The target is a bacterial alpha-D-phosphohexomutase C-terminal domain-containing protein, of which this sequence may be a single domain. Its site combines helical surface, strands with an adjoining loop, and both chain ends.

Target sequence: MLLRRIEEEYGPKGNVTKIDGLSVSFDDWRFNLRKSNTEPVIRLNVESRHNDALMRQKTEELLAKIVR

Starting antibody Fv: VH: EVQLQQSGPELVKPGASVKISCKASGYTFTDSLMNWVKQSPEKSLEWIGEMYIKGLLTTYNQNFKAKATLTVDQSSSTAYMQLKSLTSEDSAVYYCARRSIQLGNGIILKIDVWGTGTTVTVSS VL: DIQMTQSPASLSASVGATVTITCRTSENIDNDLAWYQQRQGKSPQLLVYAASSLADGVPSRFSGSGSGTQYSLKINSLQSEDVARYYCQHTYDYPWTFGGGTQLEIK

The two are predicted to dock like this:
């Protein structure tokens, strides 16, 4: 449910790949979201092109969507 | 020590409203979510809704959307639930419950602390 | 709504026994399942989250297992303080729902 919900919101806006969970790439940032197979954790990686403020902003935005 | 202290028991008449408080201590109030749960003999445990405190984002169980209103006062680290138009079916014990957000080697979400409970009795 | 069918509704066992409580769900909940213990007159307490992860401070004689639509709580070496009502709950999709509970007694 989580990955599908996040894909529905973000997928249309970027380039989706699903090799390891959900990955979505945009012009200046990207994220990967997955549930661990071996630990009781959700893993979120957010990257930007040399823009720490954007990376932090998108991390907080995604966290708020994940905890729903 | 993490604690959720709820307001005391309420004895009220049908049609009235009550506002239950849940004061949080021992953690950063805005770094979590607050849930409300109804416990009755007829239906056991029912989830009423959840608020993400930092974002003030509330999600309700559809069965309670017309009955309950969730609010917070961040300055006092207190969550509130108002129940309106009370009937005998609303007689229950109501709990607040923290859903913690643990950040580290991944994100862990769990409802890990429950409040002391508030008994609401609606008498005719 | 995802239905949570908990069984048995009640059980009685001797101190030292091993007991198992089950929770069947109407659809896959992807291990987004918790177990709670509620002693009489007290608030619920978290035992297990994410189907199999033991909450802090919970004795190792409690364990959770399962996947998909079937989950279990196991209590080894039952103690008298384990008299309580046990609930499963999912957080997979809104609204979150609880099982009907299982009352555990010592005989």
């Amino acid at each position: 449910m989580l990955l599908r919900r996040i894909e529905e919101e973000y997928g249309p806006k970027g380039n989706v790949t699903k090799i390891d969970g959900l990955s979505v790439s945009f012009d200046d940032w990207r994220f990967n979201l997955r549930k661990s197979n071996t630990e009781p954790v959700i893993r979120l990686n957010v990257e930007s092109r040399h823009n720490d403020a954007l990376m932090r902003q998108k991390t907080e935005e995604l966290l708020a969507k994940i905890v729903r | 020590e993490v604690q959720l202290q709820q307001s005391g028991p309420e004895l009220v008449k049908p049609g009235a409203s009550v506002k239950i408080s849940c004061k949080a201590s021992g953690y950063t109030f805005t770094d979590s979510l607050m849930n409300w749960v109804k416990q009755s003999p007829e239906k056991s445990l029912e989830w009423i809704g959840e608020m993400y405190i930092k974002g003030l984002l509330t999600t309700y169980n559809q069965n309670f959307k017309a009955k309950a209103t969730l609010t917070v006062d961040q300055s006092s680290s207190t969550a509130y639930m108002q129940l309106k138009s009370l009937t005998s079916e609303d007689s229950a014990v109501y709990y607040c419950a923290r859903r913690s957000i643990q950040l580290g080697n991944g994100i862990i979400l769990k409802i890990d602390v429950w409040g002391t409970g508030t008994t609401v009795t609606v008498s005719s | 709504d995802i239905q949570m069918t908990q069984s048995p509704a009640s059980l009685s066992a001797s101190v030292g026994a091993t007991v198992t409580i089950t929770c069947r769900t109407s659809e896959n909940i992807d291990n987004d399942l918790a177990w709670y213990q509620q002693r009489q007159g007290k608030s619920p307490q978290l035992l297990v989250y994410a189907a199999s992860s033991l909450a802090d401070g919970v004795p190792s004689r409690f364990s959770g297992s399962g996947s998909g639509t079937q989950y279990s709580l196991k209590i080894n070496s039952l103690q008298s303080e384990d008299v309580a009502r046990y609930y499963c709950q999912h957080t997979y999709d809104y609204p979150w729902t609880f099982g009907g509970g299982t009352q555990l007694e010592i005989k």

Numbering runs sequentially along each chain rather than by an antibody scheme. Antibody residues are marked heavy or light, and all others are the target's. Initially, heavy CDR-H3 lay along target Val41 to Arg43 and reached Leu63 and Val67 on the helix, while the light chain met Met1, Lys35, Pro40 and Arg68. All structures were predicted, and effects on binding were computed from their interfaces rather than measured.

## Light Asp32→Gly

Light Asp32→Gly, in CDR-L1, was predicted to impair binding severely, and the starting design remained the incumbent. The aspartate had formed a salt bridge with target Lys35. The variant could not be placed reliably on the target, so loss of that charge pair is only a likely explanation.

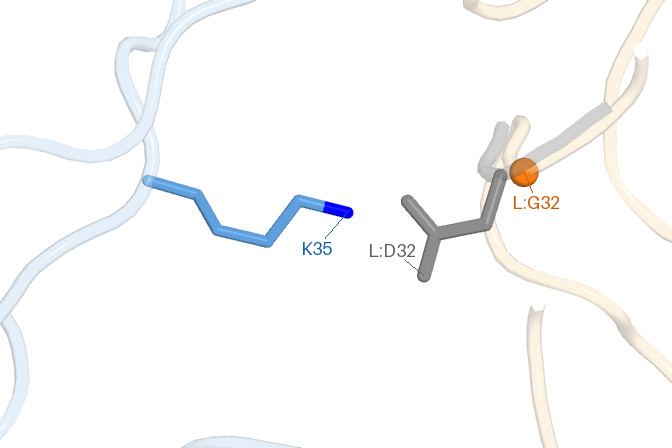
Light Asp32→Gly beside target Lys35, with the old side chain gray, the new residue orange and the target blue. Each close-up shows one of several predicted models, with close polar atoms joined by dashes; the discussion ignores those that don't recur across predictions.

## Heavy Arg99→Lys

Heavy Arg99→Lys, in CDR-H3, outperformed the incumbent in silico and replaced it. Both side chains donated a hydrogen bond to the backbone of target Val67. Elsewhere, light Asp30 stopped packing against Lys35, and light Tyr94 against Arg68. The smaller charged group may fit better at the helix end, but the contacts do not explain the gain.

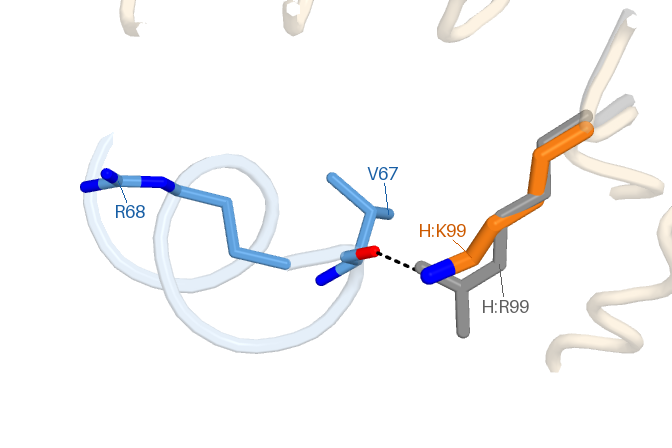
Heavy Arg99→Lys with target Val67 and Arg68.

## Heavy Thr59→Trp and Ile107→Trp

Together, heavy Thr59→Trp in CDR-H2 and heavy Ile107→Trp in CDR-H3 were far inferior by the score and were dropped. Heavy Trp59 traded a hydrogen bond to target Arg68 for packing. Heavy Trp107 kept the main-chain hydrogen bond with Ile42 and the packing against Ile42 and Leu63, adding Arg43 and Leu44.

Light Tyr94 regained its packing against Arg68, but heavy Leu57 lost its own, heavy Asn105 lost a hydrogen bond to Arg43, and light Ser53 left Pro40. The bulky indoles may have displaced their neighbours, though neither can be blamed alone.

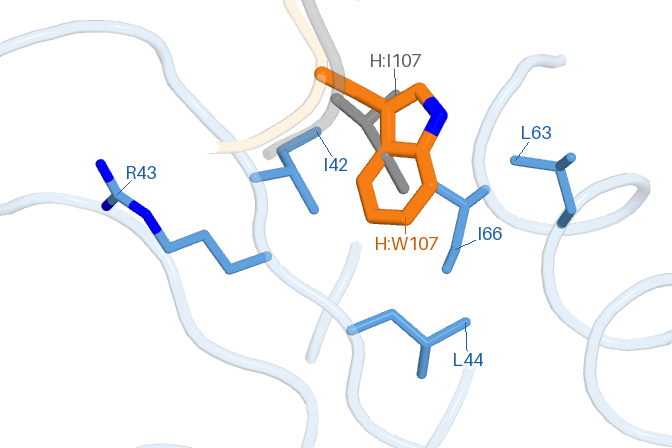
Heavy Ile107→Trp among target Ile42, Arg43, Leu44, Leu63 and Ile66.

## Heavy Ile108→Arg

In CDR-H3, heavy Ile108→Arg was predicted to improve binding, and this variant became the incumbent. Isoleucine had rested against target Val41 alone, whereas arginine covered Pro40 too. Arginine has a long aliphatic stem beneath its charge, and that reach probably suited this nonpolar stretch of loop.

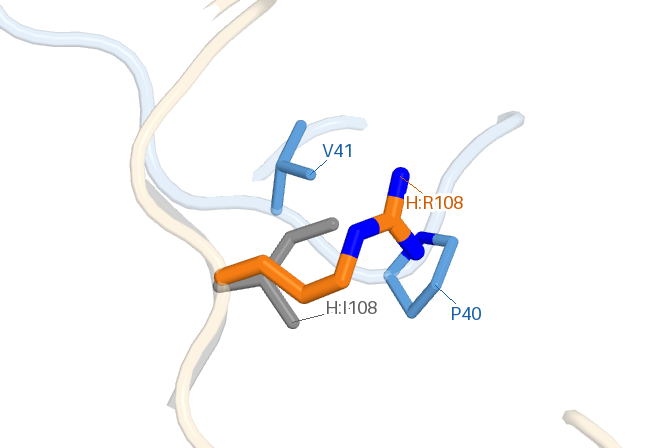
Heavy Ile108→Arg with target Pro40 and Val41.

## Heavy Arg108→Ala

The heavy Arg108→Ala variant underperformed in silico, so arginine stayed. Alanine only grazed target Pro40 and Val41, where arginine had packed against both. This supports the idea that the position needs enough length to cover the loop.

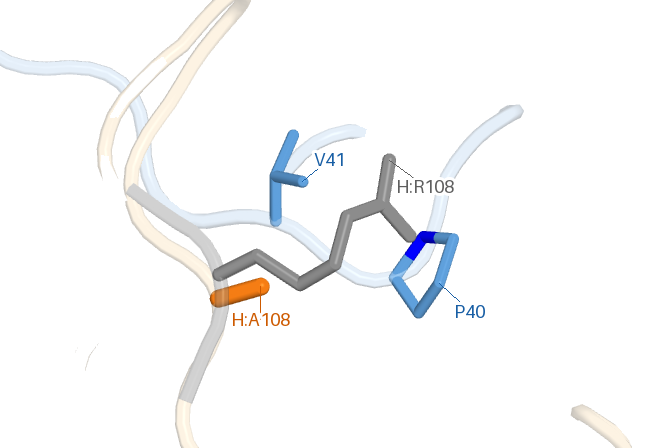
Heavy Arg108→Ala with target Pro40 and Val41.

## Heavy Gly106→Gln

Heavy Gly106→Gln, in CDR-H3, was predicted to be highly damaging and was not kept. Glycine had scarcely touched target Val41, Ile42 and Arg43, while glutamine packed against Val41 and Arg43. However, heavy Leu103 lost Leu63, heavy Arg108 lost Pro40, and heavy Asn105 lost a hydrogen bond to Arg43. Glycine's small size or backbone freedom probably lets the rest of the loop settle.

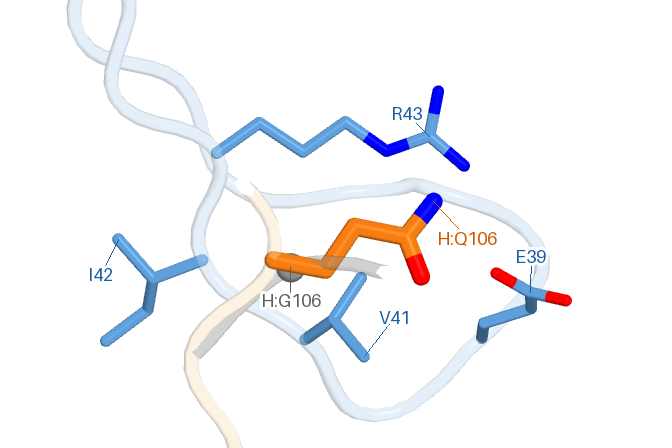
Heavy Gly106→Gln near target Glu39, Val41, Ile42 and Arg43.

## Heavy Arg108→Met and light Tyr92→Leu

Combining heavy Arg108→Met with light Tyr92→Leu, in CDR-L3, gave a variant far inferior to the incumbent by the score. Methionine held target Val41 but not Pro40. Leucine still lay against Met1 but, lacking a hydroxyl, lost tyrosine's hydrogen bond to that residue's backbone. Either loss could have contributed, and neither substitution was retained.

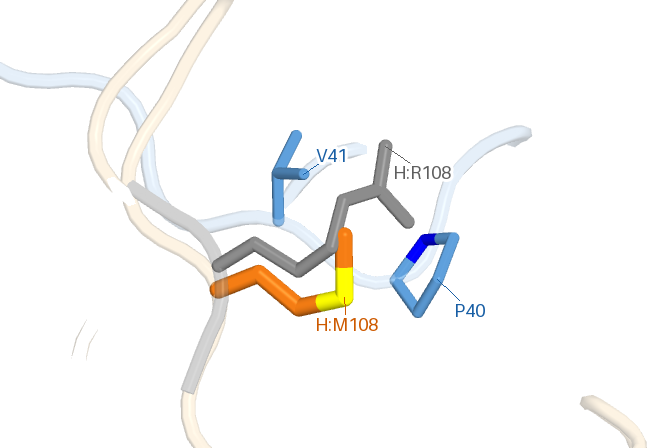
Heavy Arg108→Met with target Pro40 and Val41.

## Light Tyr49→Pro

The framework substitution light Tyr49→Pro was predicted to impair binding and was discarded. Tyrosine had packed against target Pro40, as aromatic rings often do, while the new proline made no stable contact. Light Ser53 and heavy Arg108 also came off Pro40. A new salt bridge from heavy Arg108 to Glu39 apparently did not compensate.

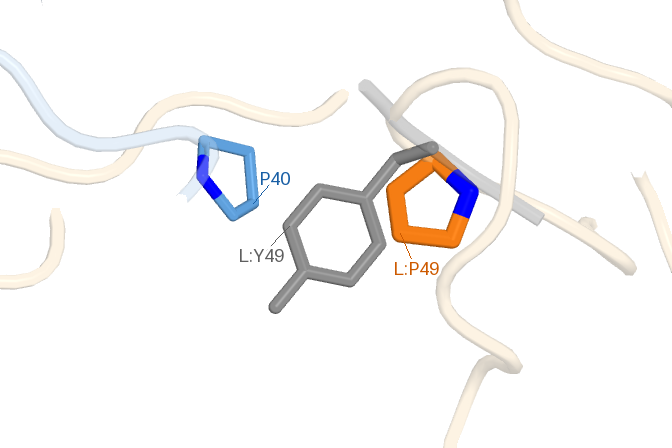
Light Tyr49→Pro beside target Pro40.

## Light Asp30→Glu

Light Asp30→Glu, in CDR-L1, was predicted to be tolerated, coming out about level with the incumbent, which stayed. Aspartate had made a salt bridge and a backbone hydrogen bond to target Lys35, whereas glutamate merely brushed Lys35 and Met1. Those bonds seem dispensable, perhaps because light Asp32 still paired with the lysine.

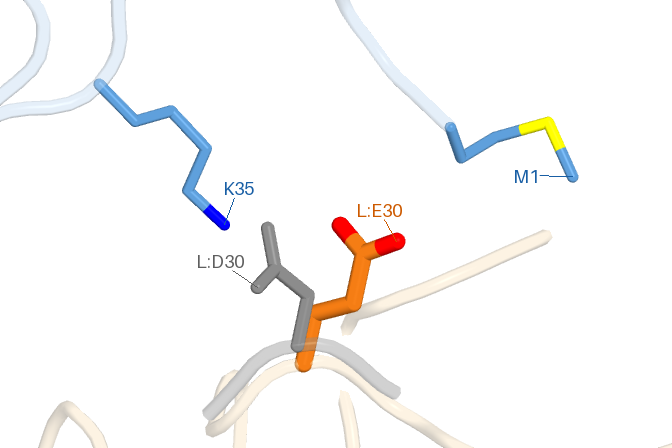
Light Asp30→Glu with target Met1 and Lys35.

## Heavy Tyr52→Ile and Asn105→Tyr

With heavy Tyr52→Ile in CDR-H2 and heavy Asn105→Tyr in CDR-H3, the variant greatly underperformed in silico and was set aside. Heavy Tyr52 had covered target Ala64 and Val67, but isoleucine met Arg68 instead. Heavy Asn105 had hydrogen-bonded to Glu39 and Arg43, while its replacement only skimmed Arg43. Arg68 also lost its packing with heavy Leu33 and its backbone hydrogen bond from light Tyr94. Both helix packing and polar contacts suffered, and their effects cannot be separated.

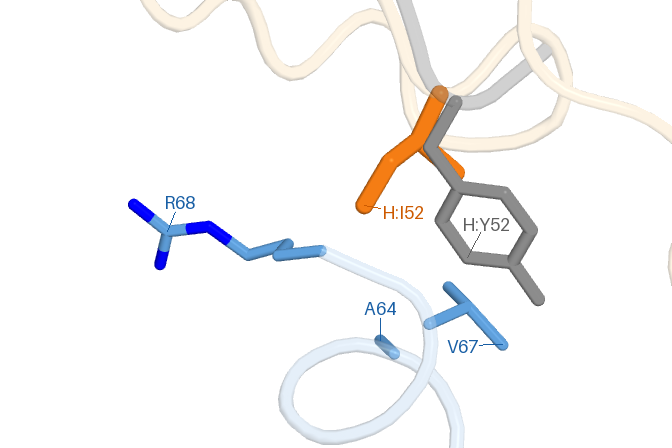
Heavy Tyr52→Ile with target Ala64, Val67 and Arg68.

## Light Ser53→Gln

By the score, light Ser53→Gln in CDR-L2 was inferior, so serine remained. Both residues packed against target Pro40, and the contacts offer no clear reason for the difference.

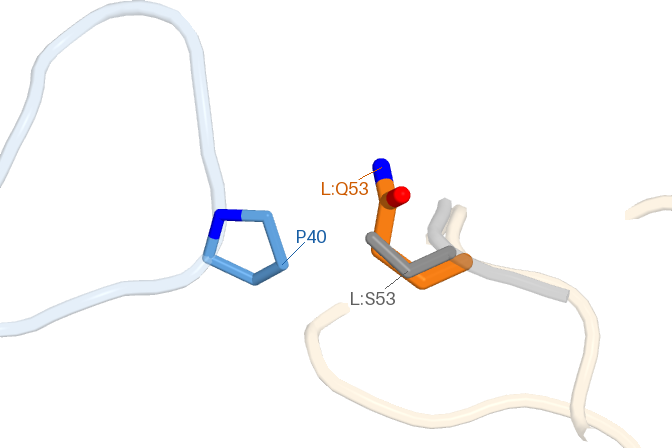
Light Ser53→Gln beside target Pro40.

## Heavy Leu57→Asp and light Tyr94→Trp

Heavy Leu57→Asp in CDR-H2 and light Tyr94→Trp in CDR-L3 were jointly predicted to be advantageous, and both entered the incumbent. Aspartate packed against target Arg68 as leucine had. Tryptophan gave up tyrosine's hydrogen bond to the Arg68 backbone and lay against Arg5 and Arg68. An indole face and a nearby negative charge both suit arginine, although the aspartate showed no salt bridge. Either substitution, or both, may account for the gain.

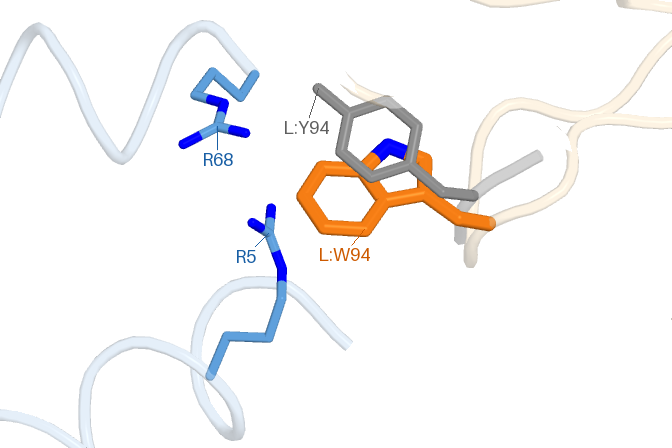
Light Tyr94→Trp with target Arg5 and Arg68.

## Heavy Leu109→Tyr and light Tyr92→Leu

Pairing heavy Leu109→Tyr, in CDR-H3, with light Tyr92→Leu was predicted to impair binding sharply, and the incumbent stood. Heavy Tyr109 kept leucine's contact with target Val67 and added Ile42. Light Leu92 again packed against Met1 without the backbone hydrogen bond, while light Asp93 gained a salt bridge to Arg4. Crowding by the ring, the missing hydrogen bond, or both may have outweighed the additions.

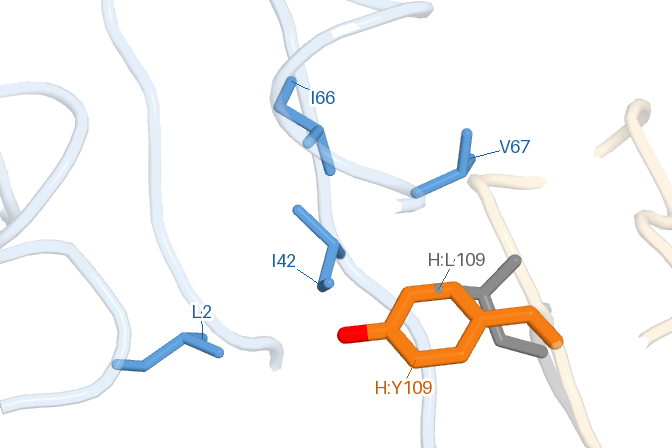
Heavy Leu109→Tyr among target Leu2, Ile42, Ile66 and Val67.

## Heavy Leu109→Phe

On its own, heavy Leu109→Phe underperformed in silico by a wide margin, so leucine stayed. Like tyrosine, phenylalanine reached target Ile42 as well as Val67, but here light Tyr49 and light Ser53 both lost Pro40. An aromatic ring is probably too bulky for this position and may shift how the Fv sits.

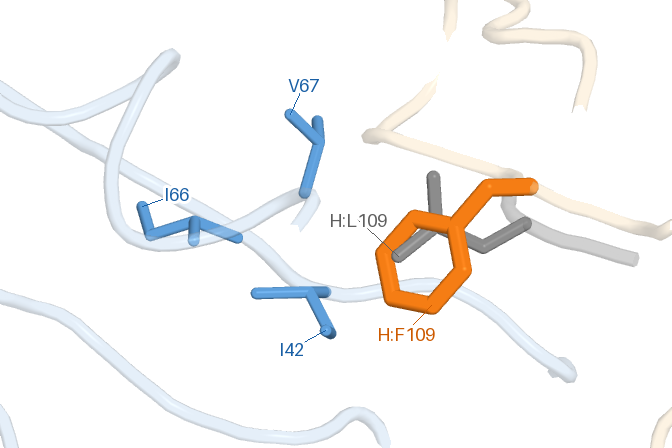
Heavy Leu109→Phe with target Ile42, Ile66 and Val67.

## Heavy Glu50→Pro and light Asp93→Glu

Heavy Glu50→Pro in CDR-H2, with light Asp93→Glu in CDR-L3, was predicted to be damaging, and neither was carried forward. Heavy Glu50 had lightly touched target Arg68, and proline made no lasting contact. Light Glu93 packed against Met1 as aspartate had. Arg68 lost its packing with heavy Leu33 and its hydrogen bond with heavy Thr59, and the backbone of heavy Asn105 no longer bonded to Arg43. Proline may have distorted the heavy-chain surface, but its effect was not isolated.

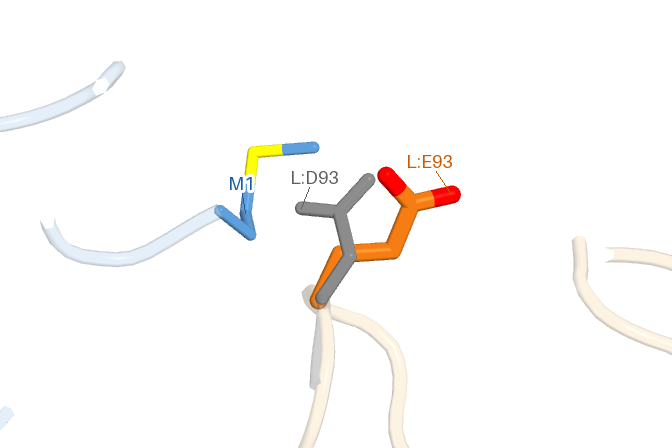
Light Asp93→Glu beside target Met1.

## The resulting design

The best design carried heavy Leu57→Asp, heavy Arg99→Lys, heavy Ile108→Arg and light Tyr94→Trp. It was far superior to the start by the score, and its interface was predicted with confidence.

Final sequence: VH: EVQLQQSGPELVKPGASVKISCKASGYTFTDSLMNWVKQSPEKSLEWIGEMYIKGLDTTYNQNFKAKATLTVDQSSSTAYMQLKSLTSEDSAVYYCARKSIQLGNGIRLKIDVWGTGTTVTVSS VL: DIQMTQSPASLSASVGATVTITCRTSENIDNDLAWYQQRQGKSPQLLVYAASSLADGVPSRFSGSGSGTQYSLKINSLQSEDVARYYCQHTYDWPWTFGGGTQLEIK

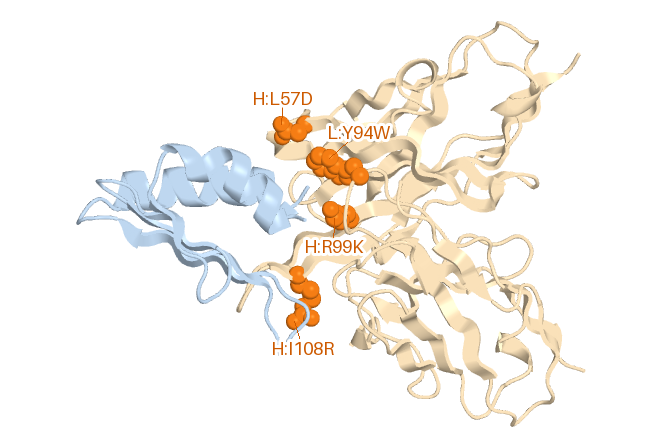
The final complex, with the target pale blue, the antibody pale orange and side chains that differ from the start as orange spheres.

## What this target wants

Along the target strand, the predictions favor a closely fitted CDR-H3: heavy Ile107 pairing its backbone with Ile42, polar heavy Asn105 bonding to Arg43, and heavy Gly106 between them. At the helix, they favor aliphatic heavy Leu103 on Leu63 and heavy Leu109 on Val67, aromatic heavy Tyr52 over Ala64 and Val67, and heavy Lys99 bonding to the Val67 backbone.

Target Pro40 was best covered by long heavy Arg108, aromatic light Tyr49 and small light Ser53. Lys35 appears to need the acid of light Asp32 more than the bonds of light Asp30. Around the target's ends, the predictions favor light Trp94 together with heavy Asp57, and possibly the hydroxyls of light Tyr92 and heavy Thr59, which were changed only alongside other positions.

They argue against aromatic rings at heavy 109, glutamine at heavy 106 or light 53, proline at light 49, and stripping back the side chain at light 32 or heavy 108. Added bulk often gained a local contact while costing established ones elsewhere, so a substitution is best judged across the whole interface.